# Substitutions in an antibody Fv against a siderophore-interacting protein

The target is a siderophore-interacting protein C-terminal domain-containing protein from Micrococcales.

Target sequence, possibly a single domain: MIDEPHFLLVGDSRDIPTIAGMLNRLPVGSAGQVYLEVASAIQIRPLPAPEGIAVHWLCRDRAPHPIPARGELAARAVAAWVSEWMPDEQGSHPHPYIMWIGCSTSAPVTQLYRDLADRLGDAHLHHPHY

Starting Fv, numbered sequentially along each chain: VH: QVQLQESGPGLVKPSETLSLTCTVSGFSIKNYDWHWVRQAPGKGLEWLGVIFSPVLSDYNTPFTSRLTISVDTSKNQFSLKLSSVTAADTAVYYCARTDFILLLHWGQGTLVTVSS VL: EIVLTQSPDFQSVTPKEKVTITCRASQSVESNLHWYQQKPDQSPKLLIKHATELESGIPSRFSGSGSGTDFTLTINSLEAEDAATYYCQQSDIADLTFGQGTKLEIK

All structures and binding effects here are computed, and only experiments could confirm them.

## 1. Heavy-chain S57H and F100S

Heavy-chain S57 in CDR-H2 hydrogen-bonds to target R25 through both backbone and side chain, while F100 in CDR-H3 rests against target Y113. What do S57H and F100S do together?

Prediction: The mutant is a poorer predicted binder, so the starting Fv remains the parent sequence. H57 meets R25 without the hydrogen bonds, and S100 only grazes target H129. Either loss could be responsible.

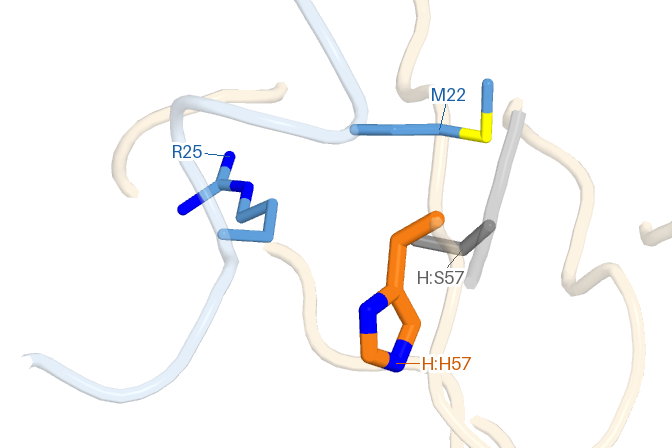
Heavy-chain S57H near target M22 and R25, with the old side chain gray, the new one orange and target residues blue. Each close-up shows one of several predicted models, with close polar atoms joined by dashes; the text goes by what most predictions agree on, which may be fewer bonds.

## 2. Heavy-chain I101Q

Heavy-chain I101 in CDR-H3 lies against H129 in a target loop. How does the polar substitution I101Q compare?

Prediction: Predicted affinity is higher, and I101Q enters the parent sequence. Glutamine keeps the contact and adds a hydrogen bond to H129, which probably explains the gain. Target Y130 also picks up contacts with heavy-chain F52 and light-chain A94, and a hydrogen bond with heavy-chain D58.

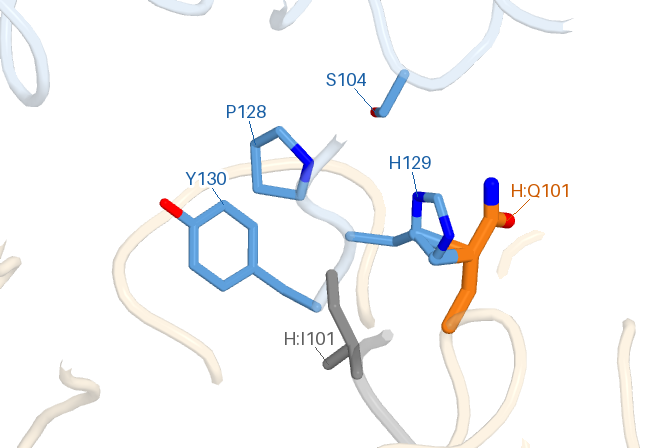
Heavy-chain I101Q with target P128, H129 and Y130.

## 3. Heavy-chain K30P and L56I

Heavy-chain K30 in CDR-H1 brushes target H124, and L56 in CDR-H2 nestles among target F7, L9, M22, I98 and W100. What follows from K30P with L56I?

Prediction: This is a far poorer predicted binder, with no reliable placement on the target, and it is dropped. Isoleucine branches closer to the backbone and may fit the hydrophobic pocket badly, or proline may distort CDR-H1.

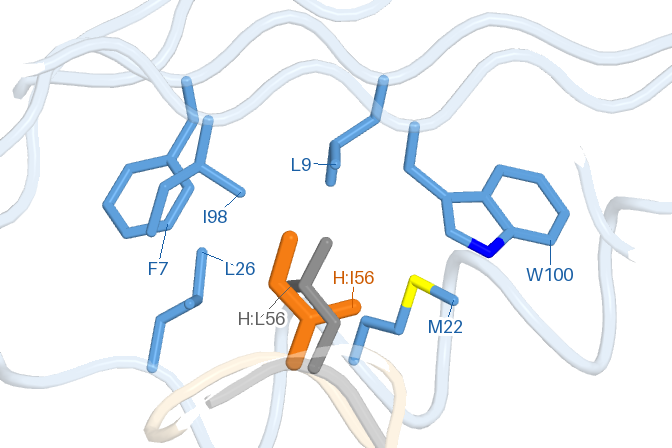
Heavy-chain L56I among target F7, L9, M22, I98 and W100.

## 4. Light-chain S91R

Light-chain S91 in CDR-L3 touches target Y130 and hydrogen-bonds to its backbone. What is the effect of S91R?

Prediction: Predicted affinity is essentially unchanged, and the parent sequence stays. R91 only skims target P128. Heavy-chain F52 loses target P128 and Y130, and heavy-chain D58 loses its bond to Y130, suggesting that these contacts contribute little.

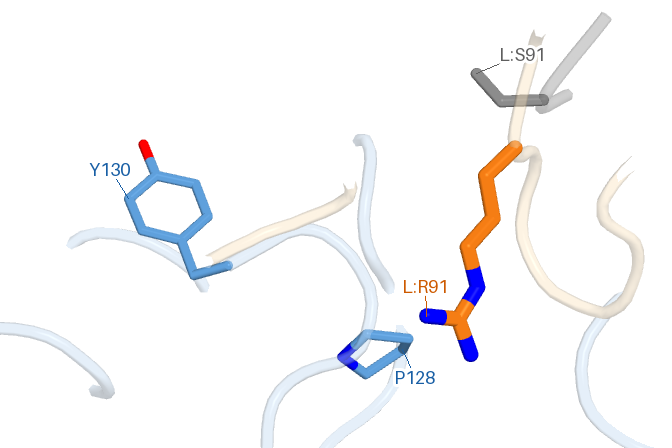
Light-chain S91R beside target P128 and Y130.

## 5. Heavy-chain K30S and F100H

In the parent sequence, heavy-chain K30 and F100 make only glancing contact with target H124 and H129, respectively. How does a mutant with K30S and F100H fare?

Prediction: It is a better predicted binder, and both substitutions are kept. S30 settles against target A123, H100 still only grazes H129, and target Y130 loses contact with heavy-chain F52 and light-chain A94. These contacts do not explain the gain, and neither substitution can be credited alone.

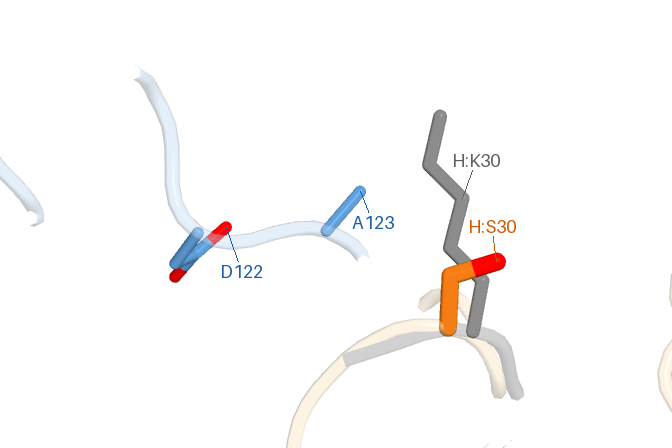
Heavy-chain K30S near target D122 and A123.

## 6. Heavy-chain Y32L and D33I

In CDR-H1, heavy-chain Y32 lightly touches target H126, and D33 skirts target H126 through H129. What happens with the aliphatic pair Y32L and D33I?

Prediction: Predicted affinity is lower, and neither is retained. L32 still grazes H126, but I33 has no lasting target contact. Heavy-chain N31 gains packing and a hydrogen bond with target H124, apparently too little to compensate. This histidine-rich stretch may prefer polar neighbors.

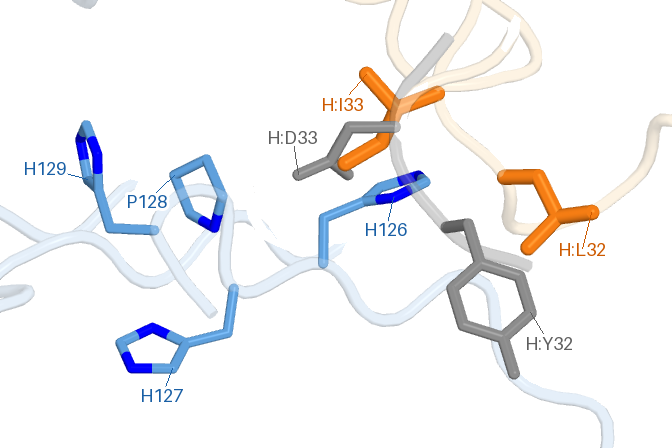
Heavy-chain Y32L and D33I along target H126 through H129.

## 7. Heavy-chain S53F and L56A

The backbone of heavy-chain S53 in CDR-H2 hydrogen-bonds to target H126, and L56 fills the hydrophobic pocket. What if S53F enlarges one side chain while L56A shrinks the other?

Prediction: The mutant has far lower predicted affinity and is set aside. No dependable bound structure emerges. Alanine would probably leave the pocket underfilled, and phenylalanine could crowd the target loop, but their effects cannot be separated.

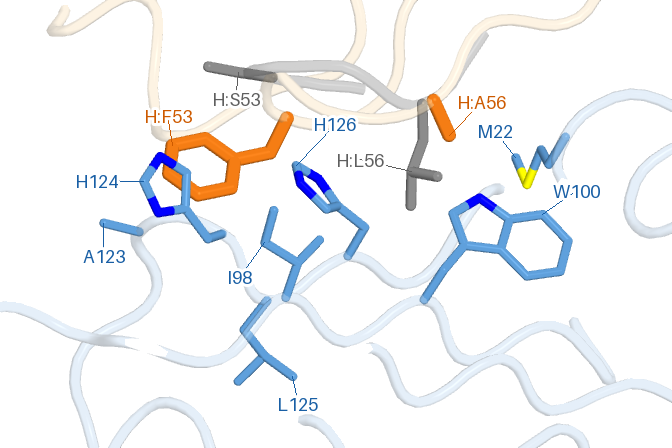
Heavy-chain S53F and L56A overlaid on the parent's pose, with target M22, I98, W100, H124 and H126.

## 8. Heavy-chain L102A and light-chain D95P

Neither heavy-chain L102 in CDR-H3 nor light-chain D95 in CDR-L3 consistently touches the target. What comes of L102A with D95P?

Prediction: The pair gives a better predicted binder, which becomes the parent sequence. Both positions still lack stable target contact, but target R14 gains a hydrogen bond with the light-chain D92 backbone and contact with light-chain I93. Proline may steady CDR-L3 in a useful shape, although L102A could also contribute.

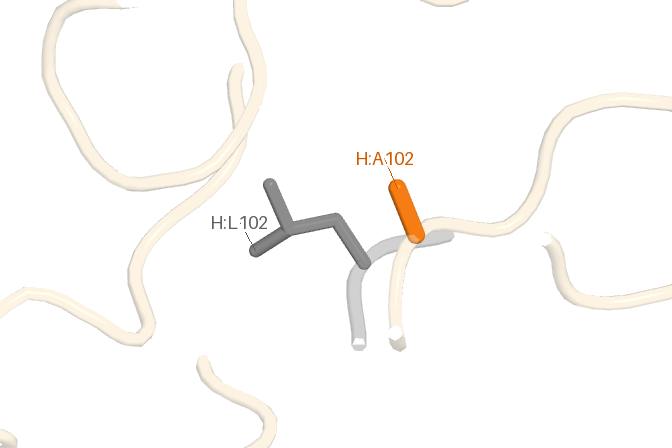
Heavy-chain L102A, with no target residue near enough to draw.

## 9. Heavy-chain F52R

The ring of heavy-chain F52 in CDR-H2 sits against target M22, W100, H126 and P128. How does F52R affect the complex?

Prediction: Predicted affinity is far lower, with no trustworthy binding orientation, so F52 stays. A flexible, charged arginine is probably a poor replacement for an aromatic ring on this largely nonpolar surface.

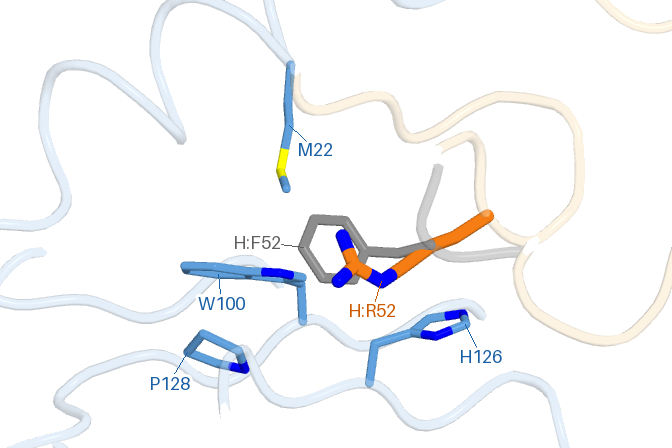
Heavy-chain F52R with target M22, W100, H126 and P128.

## 10. Heavy-chain V55G and Q101G

Heavy-chain V55 in CDR-H2 contacts target F7, while Q101 lies against target H129 and hydrogen-bonds to its backbone. What results from V55G and Q101G?

Prediction: A much poorer predicted binder results, and it is not kept. G55 only brushes target R25 through P27, and G101 target P128 and H129. CDR-H2 also rearranges: its backbone bond to target H126 passes from S53 to F52, S53 replaces P54 against target I98, and F52 leaves P128. Lost side-chain contacts and added flexibility are both plausible causes.

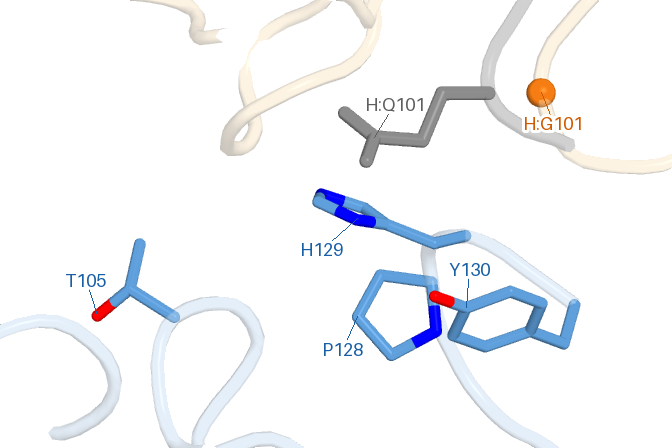
Heavy-chain Q101G near target P128, H129 and Y130.

## 11. Heavy-chain D33L and Y59D

Heavy-chain D33 makes faint contact with target H126 and P128, and Y59 in CDR-H2 leans on target R25. How do D33L and Y59D perform?

Prediction: Predicted affinity is much lower, and the parent sequence stands. The mutant cannot be placed with confidence. Although aspartate could in principle pair with R25, it removes the ring that the arginine lies against. Losing the polar D33 may also matter, as in mutant 6.

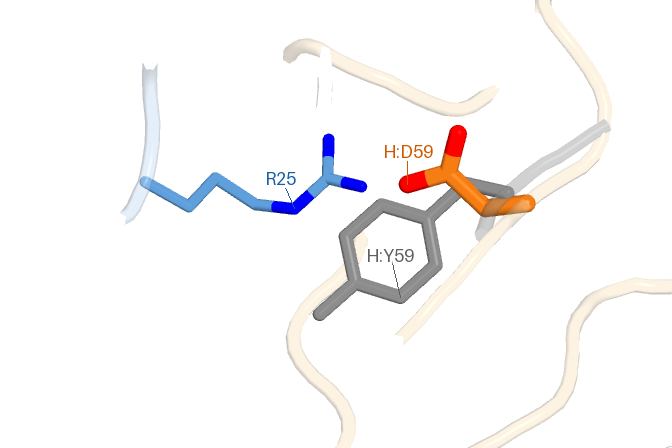
Heavy-chain Y59D overlaid on the parent's pose beside target R25.

## 12. Light-chain D92T

Light-chain D92 in CDR-L3 holds R14, on a target helix, through a salt bridge and a backbone hydrogen bond. What does D92T change?

Prediction: Threonine makes a poorer predicted binder, so D92 remains. Both links to R14 disappear, and the T92 backbone bonds to target S104 instead. Heavy-chain H100 also loses the contact with target Y130 that it has in the parent sequence. The missing negative charge is the likeliest cause.

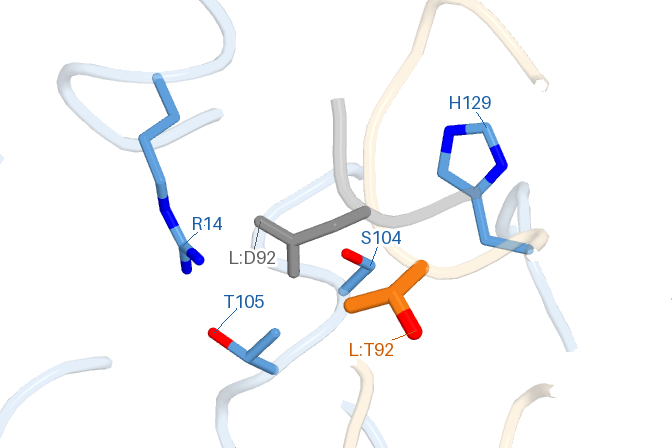
Light-chain D92T with target R14, S104, T105 and H129.

## 13. Heavy-chain L56F

Heavy-chain L56 is surrounded by target F7, L9, I98 and W100 on strands and M22 on a helix. How does the larger side chain of L56F fare?

Prediction: Predicted affinity is lower, and leucine is retained. F56 reaches all the same residues plus target L26, so the wider contact brings no benefit. The pocket probably suits the shape of leucine better than a rigid ring, a preference consistent with the isoleucine and alanine double mutants.

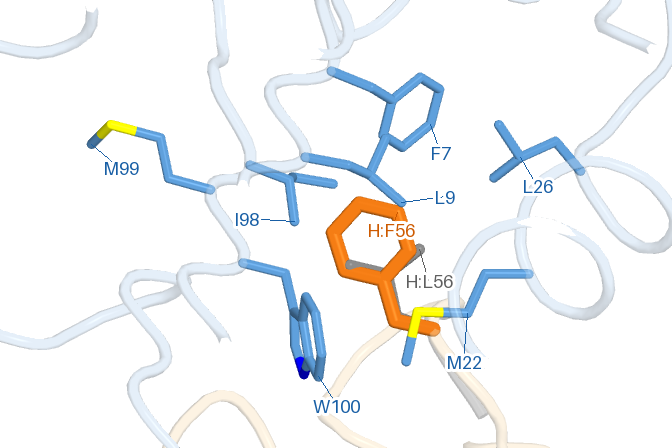
Heavy-chain L56F among target F7, L9, M22, L26, I98 and W100.

## 14. Heavy-chain D58T and light-chain E30L

Heavy-chain D58 in CDR-H2 touches and hydrogen-bonds to target T18, whereas light-chain E30 in CDR-L1 has no persistent target contact. What do D58T and E30L produce?

Prediction: They produce a far poorer predicted binder and are discarded. T58 touches T18 without the hydrogen bond, and L30 just reaches target T105. The lost bond may matter, but both substitutions also remove a negative charge, and neither is tested alone.

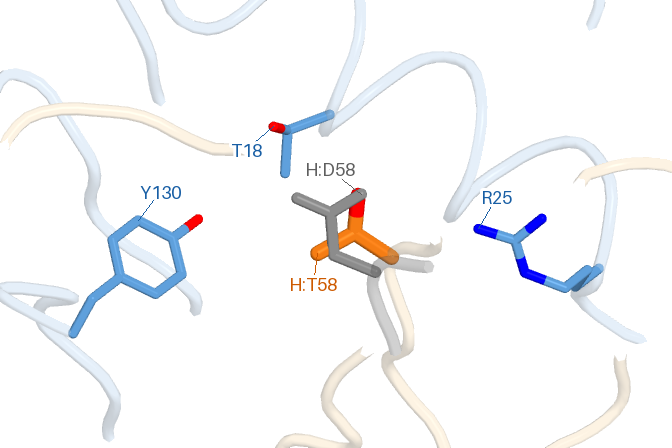
Heavy-chain D58T near target T18, R25 and Y130.

## 15. Heavy-chain F52L and S57G

Heavy-chain F52 contacts target M22, W100, H126 and P128, and S57 hydrogen-bonds to target R25. Where do F52L and S57G leave the design?

Prediction: Predicted affinity ends up far lower, and the parent sequence is unchanged. L52 touches target H126 and Y130, while G57 keeps only the backbone bond to R25. The Fv shifts, bringing heavy-chain V50 and D58 onto Y130 as heavy-chain S53 and P54 lose their target contacts. Leucine may be too small to hold CDR-H2 in place, though S57G could share the blame.

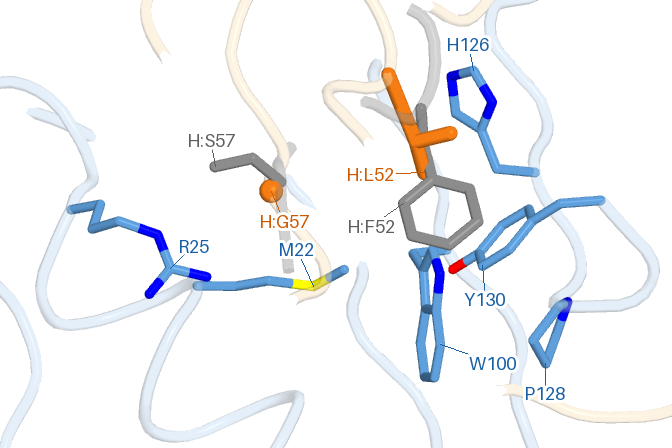
Heavy-chain F52L and S57G with target M22, R25, W100, H126 and Y130.

## 16. Heavy-chain H100F and light-chain S91N

Heavy-chain H100 rests on target Y130, and light-chain S91 now only skims target H129. What happens when H100F restores the starting residue alongside S91N?

Prediction: This mutant is a poorer predicted binder and is not carried forward. N91 presses against H129, F100 has no stable target contact, and heavy-chain Q101 loses both its packing and its hydrogen bond with H129. Asparagine may displace the glutamine, or phenylalanine may reposition CDR-H3.

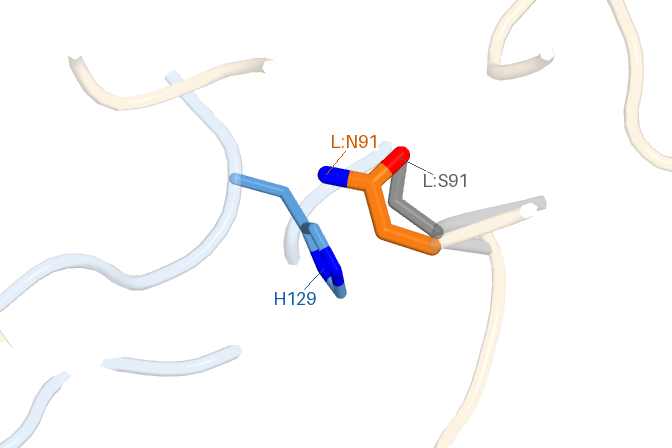
Light-chain S91N beside target H129.

## 17. Heavy-chain F52M

Heavy-chain F52 bridges target M22 and W100 and the loop bearing H126 and P128. What is the effect of F52M, which is hydrophobic but not aromatic?

Prediction: Methionine gives much lower predicted affinity, so phenylalanine stays. M52 keeps W100 and H126 and gains target Y130, but loses M22 and P128. The Fv shifts: heavy-chain S53 bonds to H126 through its side chain instead of its backbone, and P54 leaves target I98 and H124. Together with the arginine and leucine mutants, this suggests that the flat ring sets the position of CDR-H2.

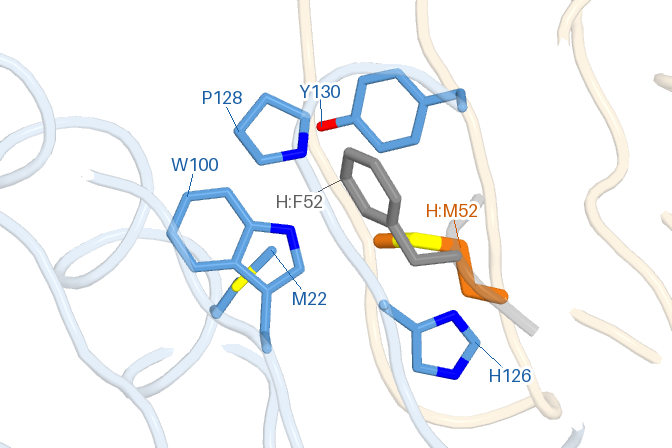
Heavy-chain F52M with target M22, W100, H126, P128 and Y130.

## The resulting design and what the target favors

The best design is mutant 8, a far better predicted binder than the starting Fv. It carries heavy-chain K30S, F100H, I101Q and L102A with light-chain D95P, and its interface is modelled with confidence.

Final sequence: VH: QVQLQESGPGLVKPSETLSLTCTVSGFSISNYDWHWVRQAPGKGLEWLGVIFSPVLSDYNTPFTSRLTISVDTSKNQFSLKLSSVTAADTAVYYCARTDHQALLHWGQGTLVTVSS VL: EIVLTQSPDFQSVTPKEKVTITCRASQSVESNLHWYQQKPDQSPKLLIKHATELESGIPSRFSGSGSGTDFTLTINSLEAEDAATYYCQQSDIAPLTFGQGTKLEIK

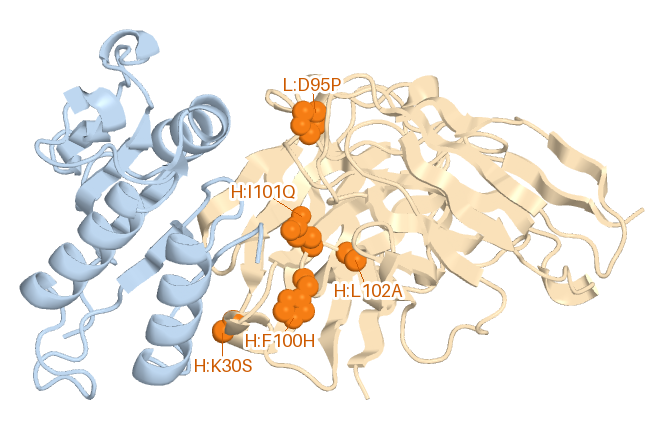
The final complex, with the target pale blue, the Fv pale orange and side chains that differ from the start as orange spheres.

The predictions favor a hydrophobic core built on heavy-chain CDR-H2. It needs phenylalanine at 52 against target M22, W100, H126 and P128, and leucine at 56 in the pocket of target F7, L9, M22, I98 and W100, flanked by heavy-chain P54 and V55.

Around that core, they favor matched polar partners: heavy-chain glutamine 101 for target H129 and light-chain aspartate 92 for target R14. Evidence from paired substitutions also supports keeping heavy-chain S57 and Y59 at target R25, D58 at target T18, and a polar D33. Heavy-chain S30 with H100, and heavy-chain A102 with light-chain P95, are supported only as pairs.

They argue against replacing the ring at heavy-chain 52, reshaping the leucine at 56, neutralizing light-chain D92, or trimming contact residues to glycine. On this target, predicted affinity appears to depend more on side-chain shape and polar pairing than on touching additional residues.